# Antibody replacements against CutA

The target is the divalent-cation tolerance protein CutA from a Bacteroidales bacterium.

Target sequence: MILAYIISNSAEEAENIATELIEKKLVFSVNIIPDIKSMRRDGDKIVKLKRTIVLAKTKSLLYKEIEAEVKRVQTTGTAIVFSMPLTQLSQDLFDSIQLNTLKA

Starting antibody Fv, numbered sequentially along its heavy (H:) and light (L:) chains: VH: EVQLVESGGGLVKPGGSLKLSCAASGFTFKDYYMSWVRQTPEKRLEWVAMIRPDTGIEYYPDSVKGRFTISRDNAKNTLYLQMSSLRSEDTAMYYCARAQNDAYFAYWGQGTLVTVSS VL: DIQMTQSPASQSASLGESVTITCLASQTIFTMLAWYQQKPGKSPQLLIYAASKLADGVPSRFSGSGSGTKFSFKISSLQAEDFVSYYCQQYEDLPLTFGGGTKLEIK

The two are predicted to dock like this:
């Protein structure tokens, strides 16, 4: 069980990604957090960017499929995808993820 | 009835290559995750590779990544495992398996023996 | 990687007895655990999935329980055909991993 962490350059791109992931049953649910101040090193400078985050709850085995779908749907070519393991979740959330995601 | 039949096993020297096949019947092959699982002489079960139904996304443990390639031909209902740079620790019975609802396996073939020896 | 520690490695029992086999996961796998039976010279057969659900056609003398990191597999009223090997497998995350197995022998 994972929280997929997707960083997008715009709220529009993020919503399109989230919609595709949900429609393809690659994730159960998402939260979209707009207007995130992102800071990173670029050579000797610190670059400040506005980003949008998609947080998605799903099964660990779907990660590669999520990564592939994000690469397909992204418009800017700069979307970043990684995941964090869920160590604990309610039985209701576990059941919802199992019911609403792809099965092999 | 679901049937999985492996072939292509044999004796090979270290550094050699083999291609295993698994003929599938009795189900809609293109709709299922397919996997290779091996059993060592010590009777340990080890997952080796898995392939997605539609996109052909491939999954490997680190022990075989870069040396083994899983593939499928949905028109022929056949699963493949291309093995290269074989090592003595790759000696095992190789099973073809179908995933059921998640990555657990309700159907297994009879296996094909791969022996890697000098 | 999620390590599955299965115990005991072997166990002797008599017909009609009950036995319990344990698998410990190195991190939570929730209920994403399967149990397999393997007869000599045969491939594994699925007995239990989702920690406690019997696969189709599996006798009710087989049962599983547990969640998180500790799982138990029980055979009640042992039959002659039950004296074979058993394996657990987690499917929460990649790589998929199996327990080391338990060989059940007739006393």
């Amino acid at each position: 069980m994972i929280l997929a962490y997707i960083i997008s350059n715009s709220a529009e791109e993020a919503e399109n990604i989230a919609t595709e992931l949900i429609e393809k049953k690659l994730v159960f649910s998402v939260n979209i957090i707009p207007d995130i101040k992102s800071m990173r090193r670029d050579g000797d400078k610190i670059v400040k960017l506005k980003r949008t985050i998609v947080l998605a709850k799903t099964k660990s085995l779907l990660y590669k499929e999520i990564e592939a779908e994000v690469k397909r749907v992204q418009t800017t070519g700069t979307a970043i995808v990684f995941s964090m393991p869920l160590t604990q979740l309610s039985q209701d959330l576990f059941d919802s993820i199992q019911l609403n995601t792809l099965k092999a | 009835e679901v049937q999985l039949v492996e072939s292509g096993g044999g004796l090979v020297k270290p550094g050699g290559s083999l291609k295993l096949s698994c003929a599938a019947s009795g189900f809609t092959f293109k709709d299922y995750y397919m996997s290779w699982v091996r059993q060592t002489p010590e009777k340990r079960l080890e997952w080796v590779a898995m392939i997605r139904p539609d996109t052909g996304i491939e999954y490997y443990p680190d022990s075989v990544k870069g040396r083994f390639t899983i593939s499928r031909d949905n028109a022929k209902n056949t699963l493949y495992l291309q093995m290269s740079s074989l090592r003595s620790e790759d000696t095992a019975m190789y099973y073809c398996a179908r995933a059921q609802n998640d990555a657990y396996f309700a159907y297994w073939g009879q296996g094909t023996l791969v022996t890697v020896s000098s | 990687d999620i390590q599955m520690t299965q115990s005991p490695a072997s166990q002797s029992a008599s017909l009609g007895e009950s036995v319990t086999i344990t698998c410990l996961a190195s991190q939570t796998i929730f209920t994403m655990l399967a149990w397999y039976q393997q007869k000599p010279g045969k491939s594994p057969q699925l007995l239990i999935y989702a920690a406690s659900k019997l696969a189709d056609g599996v006798p009710s003398r087989f049962s599983g329980s547990g969640s998180g990191t500790k799982f138990s597999f029980k055979i009640s009223s042992l039959q002659a055909e039950d004296f074979v090997s058993y394996y657990c497998q987690q499917y929460e995350d990649l790589p998929l991993t199996f327990g080391g197995g338990t060989k059940l022998e007739i006393k």

All structures and binding effects described here are computed predictions, not measurements.

## 1. L:Asp93Leu

What happens when L:Asp93, which rests against target Ser60, becomes leucine? The variant is less likely to bind, by the model, so the starting antibody remains the parent sequence, the best design so far. Leucine only grazes Ser60, and a bulky hydrocarbon may suit this polar spot poorly.

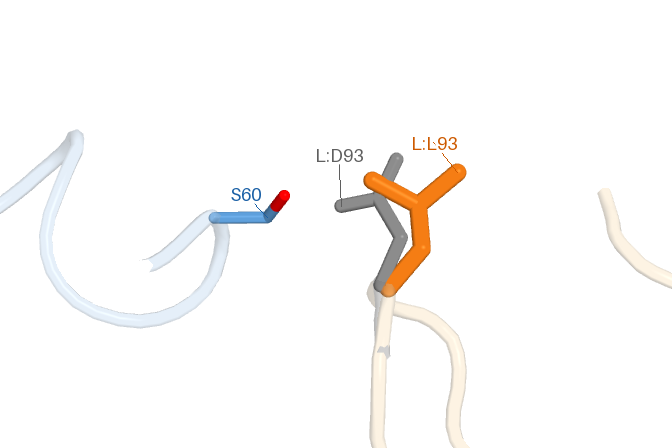
L:Asp93Leu beside target Ser60, with the old side chain gray, the new one orange and the target blue. Dashes in these pictures mark polar contacts in a single prediction; the text goes by what most predictions agree on, which may be fewer bonds.

## 2. L:Leu96Met

L:Leu96 has no lasting contact with the target; does methionine there matter? The calculation finds little difference, and the parent sequence stays. Methionine brushes target Leu61 and H:Tyr59 gains a hydrogen bond to target Glu65, without evident benefit.

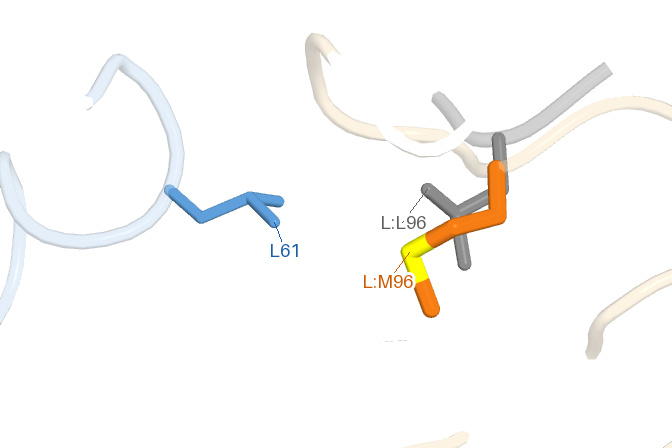
L:Leu96Met near target Leu61.

## 3. H:Ile57Pro and L:Phe30Tyr

H:Ile57 lies against target Lys64 and Glu65, and L:Phe30 against target Met1, Thr87, Leu89 and Phe94; how do proline and tyrosine, respectively, compare? The pair is disfavored by the calculation. Proline keeps isoleucine's partners, while tyrosine trades the Thr87 contact for a hydrogen bond to the target Leu86 backbone. Either replacement could be responsible.

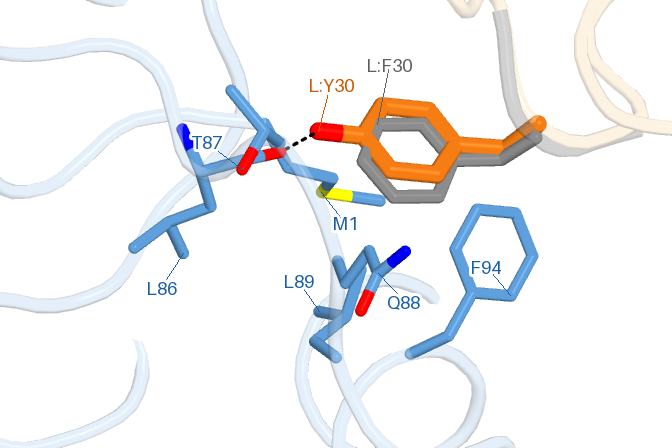
L:Phe30Tyr among target Met1, Leu86, Thr87, Leu89 and Phe94.

## 4. L:Phe30Tyr and L:Leu96Thr

What if L:Phe30Tyr, on that same largely nonpolar patch, comes with threonine at the noncontacting L:Leu96? By the model, this variant is less likely to bind. Its placement on the target is too uncertain to read contacts from. Tyrosine is common to variants 3 and 4, which casts suspicion on it without isolating its effect.

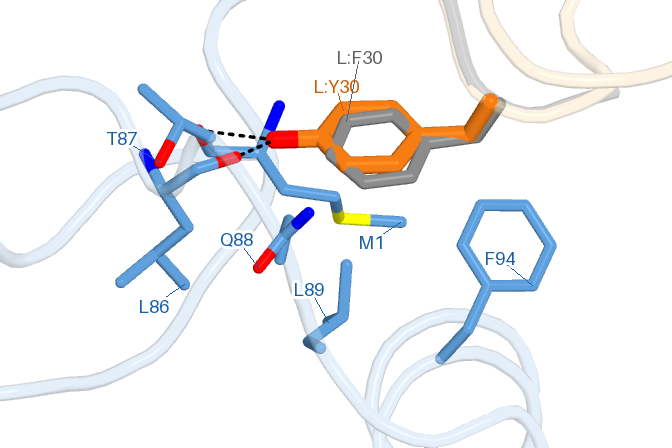
L:Phe30Tyr with target Met1, Leu86 through Leu89, and Phe94.

## 5. L:Glu92Thr

L:Glu92 hydrogen-bonds to target Ser60 and the backbone of target Met1; what does threonine do here? The calculation strongly disfavors it and finds no reliable binding arrangement. Threonine is shorter and uncharged, so it probably cannot reproduce glutamate's bonds.

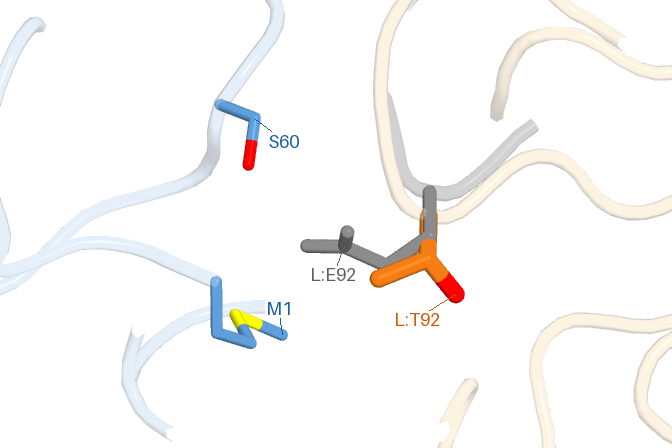
L:Glu92Thr beside target Met1 and Ser60.

## 6. L:Met32Ala

How does alanine fare in place of L:Met32, which presses on target Phe94? The variant is far less likely to bind, by the model, and its position on the target is uncertain. Methionine's flexible side chain can mold to an aromatic ring, whereas alanine presumably leaves a gap.

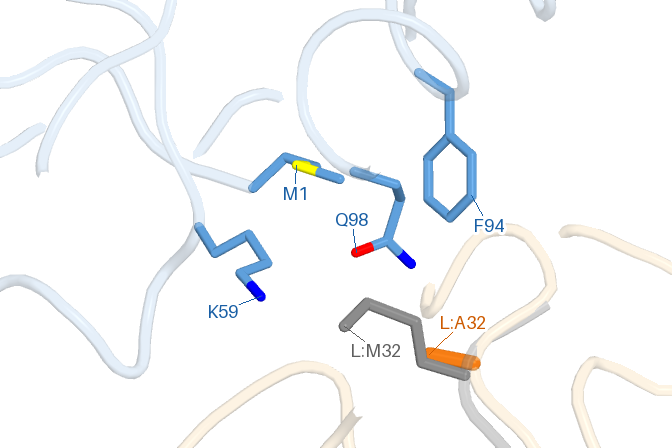
L:Met32Ala with target Met1, Lys59, Phe94 and Gln98.

## 7. H:Ala99Asn

H:Ala99 just reaches Ala104, the target's last residue; what changes with asparagine? The variant is favored by the calculation and becomes the parent sequence. Asparagine fits against Ala104 and hydrogen-bonds to its backbone, so the added reach and amide group probably help secure the target's tail.

Elsewhere, H:Tyr59 gains a hydrogen bond to target Glu65 and L:Phe30 meets target Leu86, while H:Asn101 loses its backbone bond to Ala104.

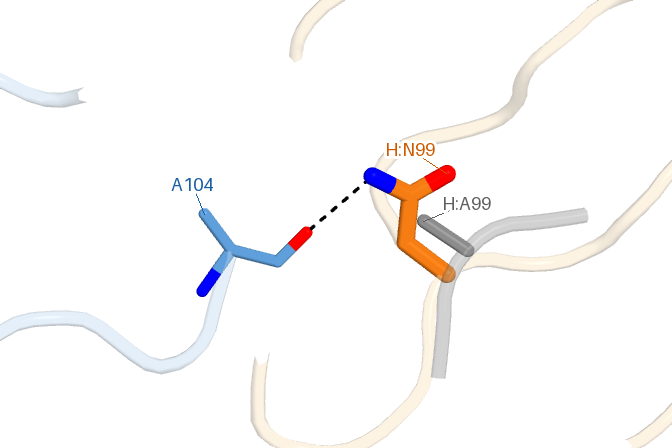
H:Ala99Asn beside target Ala104.

## 8. H:Arg52Asn

What follows when H:Arg52, which forms a salt bridge with target Glu65, becomes asparagine? Binding is more likely, by the model, and the replacement joins the parent sequence. Asparagine lies against Glu65 and hydrogen-bonds to it. A compact amide may fit this space better than a long, flexible arginine, despite giving up the charge attraction.

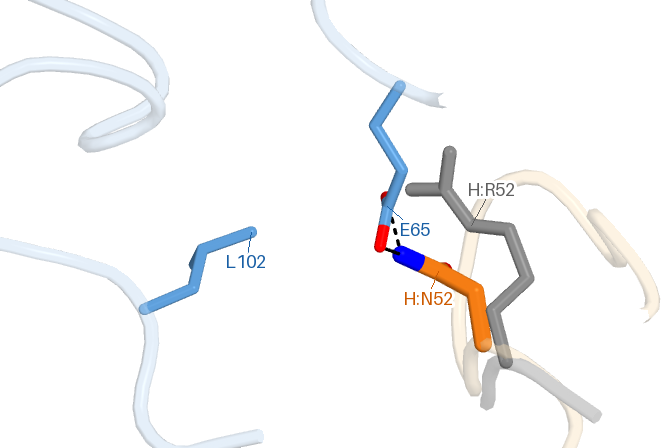
H:Arg52Asn with target Glu65 and Leu102.

## 9. L:Glu92Leu

How does leucine compare with L:Glu92, the hydrogen-bonding partner of target Met1 and Ser60? The calculation disfavors it. Leucine leans on Met1, but its side chain cannot form hydrogen bonds. Together with the threonine result, this suggests that the position needs both reach and a polar tip.

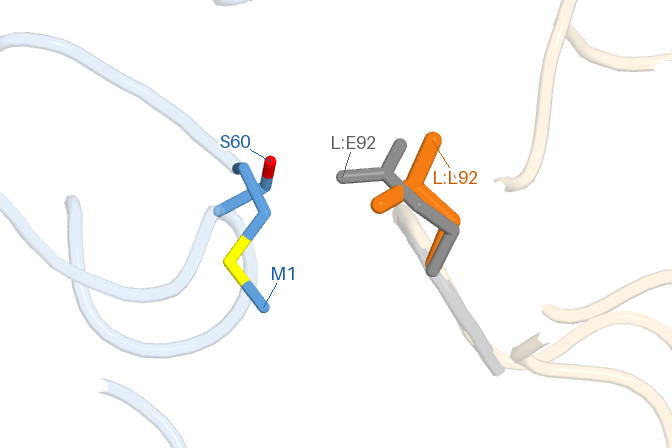
L:Glu92Leu beside target Met1 and Ser60.

## 10. H:Tyr59Phe and L:Asp93Asn

H:Tyr59 lies along target Lys64 and Glu65, hydrogen-bonding to the latter, and L:Asp93 touches target Ser60; what do phenylalanine and asparagine, respectively, change? The calculation favors the pair, and both enter the parent sequence.

Phenylalanine keeps the ring contacts without the hydrogen bond, and asparagine stays against Ser60. H:Asn52 fits less closely against Glu65 but still bonds to it. Shedding a hydroxyl or a charge might ease the loss of surrounding water, though neither replacement can be credited alone.

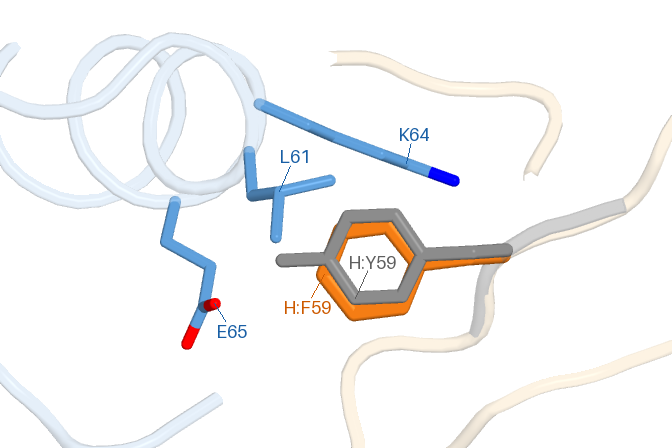
H:Tyr59Phe with target Leu61, Lys64 and Glu65.

## 11. H:Tyr33Ser

H:Tyr33 hydrogen-bonds to target Glu65 and nestles against it and target Lys103 and Ala104; what is the effect of serine? By the model, binding becomes much less likely. Serine bonds to the Ala104 backbone and L:Glu92 gains a backbone bond to target Ser60, but tyrosine's contacts vanish and H:Phe59 leaves Glu65. The new bonds apparently cannot substitute for a ring spanning the target's helix and tail.

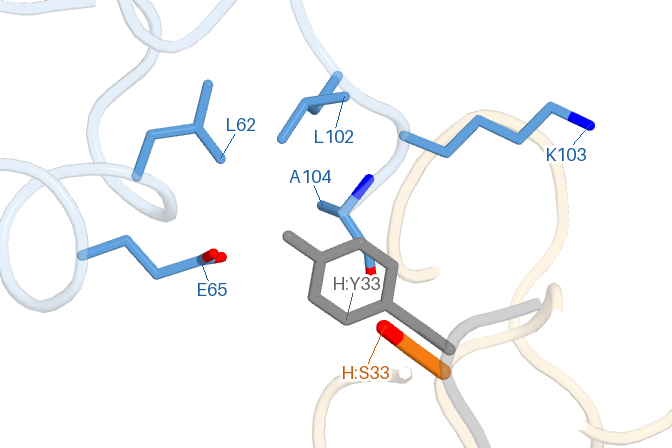
H:Tyr33Ser with target Glu65, Lys103 and Ala104.

## 12. L:Tyr91Gln

L:Tyr91 only skims target Leu61; does glutamine make a difference? This variant is disfavored by the calculation. Glutamine also skims Leu61, while H:Asp102 settles against target Lys59, H:Ala103 meets Leu61, and H:Asn99 loses its close fit to target Ala104. These contacts do not clearly explain the result; tyrosine may help support the neighboring loops.

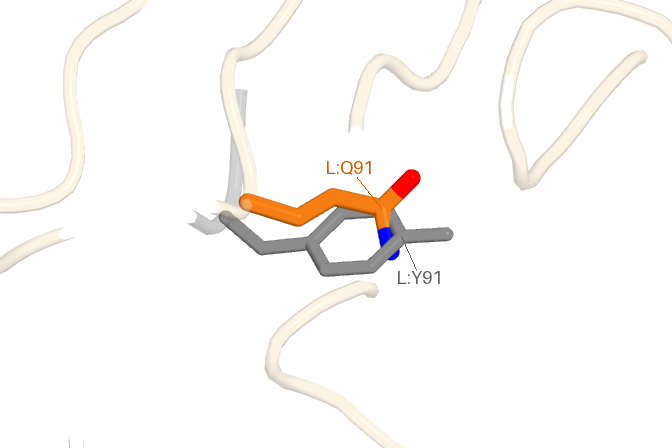
L:Tyr91Gln, with no target residue close enough to draw.

## 13. H:Asn52Arg

What if H:Asn52, now hydrogen-bonded to target Glu65, returns to arginine? The calculation strongly disfavors the reversal. Arginine lies against Glu65 and restores the salt bridge, so, as in variant 8, its bulk or the cost of burying its charge may outweigh that attraction.

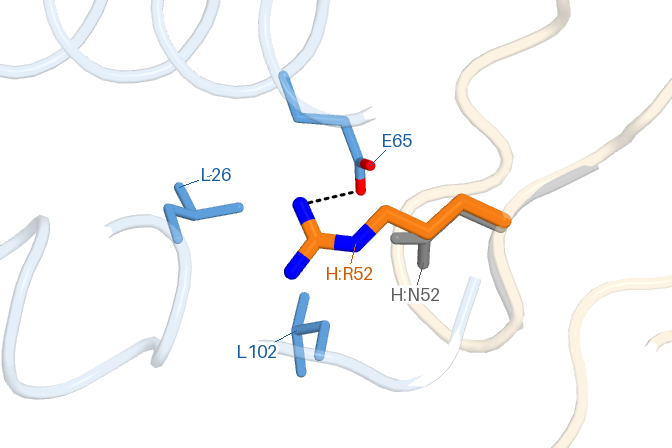
H:Asn52Arg with target Leu26, Glu65 and Leu102.

## 14. L:Asn93Gly

L:Asn93 sits against target Ser60; how does glycine compare? The variant is about as likely to bind, by the model, and the parent sequence keeps asparagine. Glycine makes only glancing contact with target Ser60 and Leu61, suggesting that close contact here contributes little.

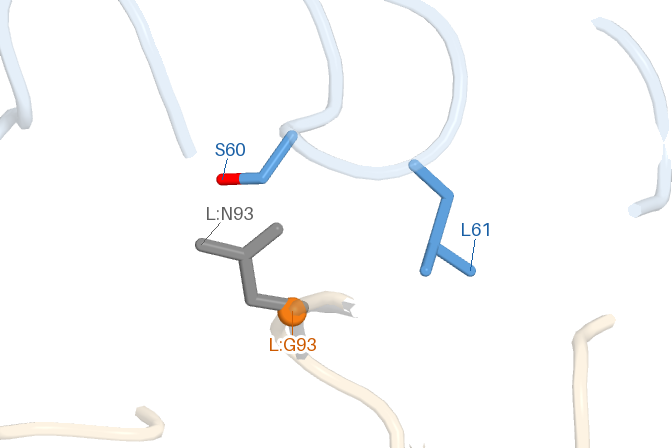
L:Asn93Gly near target Ser60 and Leu61.

## 15. H:Tyr33Phe and H:Phe59Pro

H:Tyr33 spans target Glu65, Lys103 and Ala104, and H:Phe59 covers target Lys64 and Glu65; what happens with phenylalanine and proline, respectively? The pair is heavily disfavored by the calculation.

H:Phe33 keeps Lys103 and Ala104 but loses Glu65, and proline makes no lasting target contact. Lys64 also loses its contact with H:Ile57 and its bond to the H:Glu58 backbone. The missing hydroxyl, a proline-induced distortion or both could be responsible.

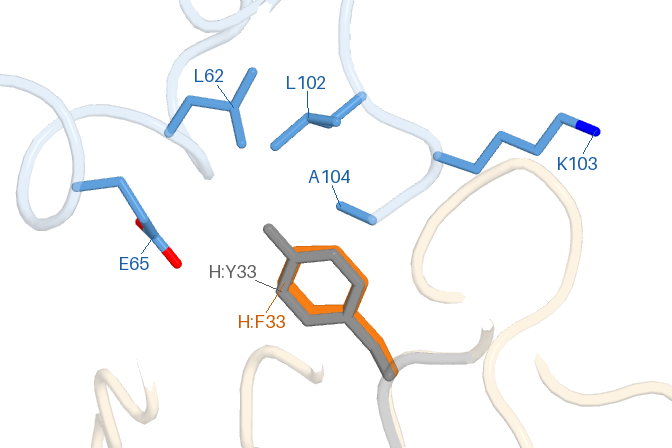
H:Tyr33Phe with target Glu65, Lys103 and Ala104.

## 16. H:Tyr33Asn

How does asparagine fare where H:Tyr33 links target Glu65 to Lys103 and Ala104? It leaves the variant far less likely to bind, by the model. Asparagine touches Ala104 and bonds to its backbone, while H:Asn101 and L:Glu92 gain backbone bonds to target Ala104 and Ser60, respectively. As with serine, Glu65 loses contact with both this position and H:Phe59, suggesting that a small polar residue cannot cover the distance.

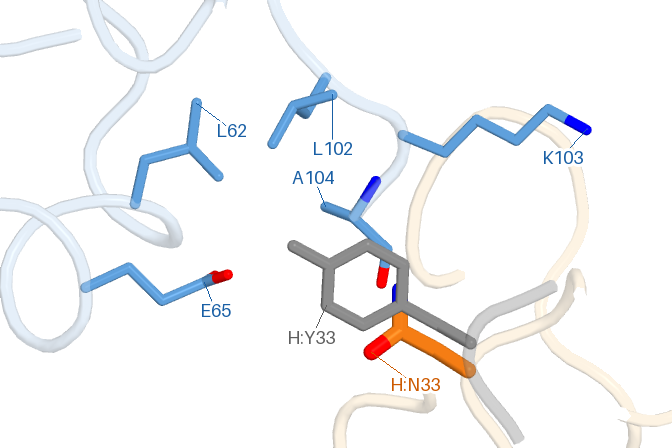
H:Tyr33Asn with target Glu65, Lys103 and Ala104.

## What CutA wants from a binder

The best design carries H:Arg52Asn, H:Tyr59Phe, H:Ala99Asn and L:Asp93Asn. By the model, it is far more likely to bind than the starting antibody, and its interface is predicted with confidence.

Final sequence: VH: EVQLVESGGGLVKPGGSLKLSCAASGFTFKDYYMSWVRQTPEKRLEWVAMINPDTGIEFYPDSVKGRFTISRDNAKNTLYLQMSSLRSEDTAMYYCARNQNDAYFAYWGQGTLVTVSS VL: DIQMTQSPASQSASLGESVTITCLASQTIFTMLAWYQQKPGKSPQLLIYAASKLADGVPSRFSGSGSGTKFSFKISSLQAEDFVSYYCQQYENLPLTFGGGTKLEIK

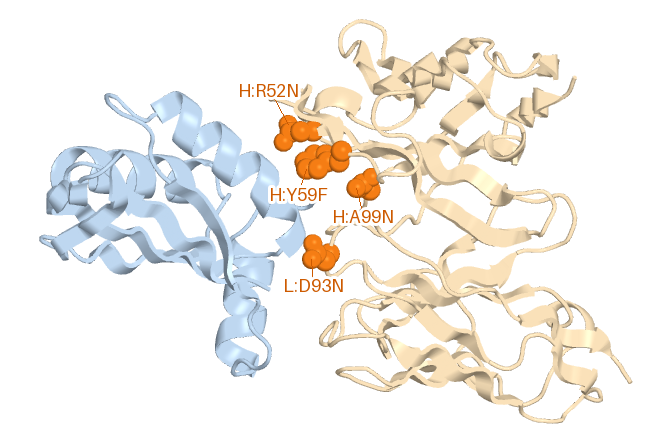
The final complex, with the target pale blue, the antibody pale orange and the replaced side chains as orange spheres.

Around target Lys64 and Glu65, the predictions favor the large, hydroxyl-bearing ring of H:Tyr33 and the compact amide of H:Asn52, accompanied by nonpolar H:Ile57 and H:Phe59 and the H:Glu58 backbone. Another amide, H:Asn99, suits target Ala104. H:Asp102 pairs with target Lys59, though its importance is untested.

In the light chain, they favor the long, nonpolar L:Met32 against target Phe94 and the long, acidic L:Glu92 at target Met1 and Ser60. L:Phe30 covers the patch around target Leu89, while L:Thr28 and L:Leu94 meet target Thr87 and Leu61, respectively. L:Asn93 can give way to glycine with little predicted change.

The predictions argue against shrinking H:Tyr33 or L:Met32, restoring H:Arg52, replacing L:Glu92 with threonine or leucine, and introducing L:Gln91 or L:Leu93. L:Tyr30, L:Thr96, H:Phe33, H:Pro57 and H:Pro59 also warrant caution, although each is tested only within disfavored pairs.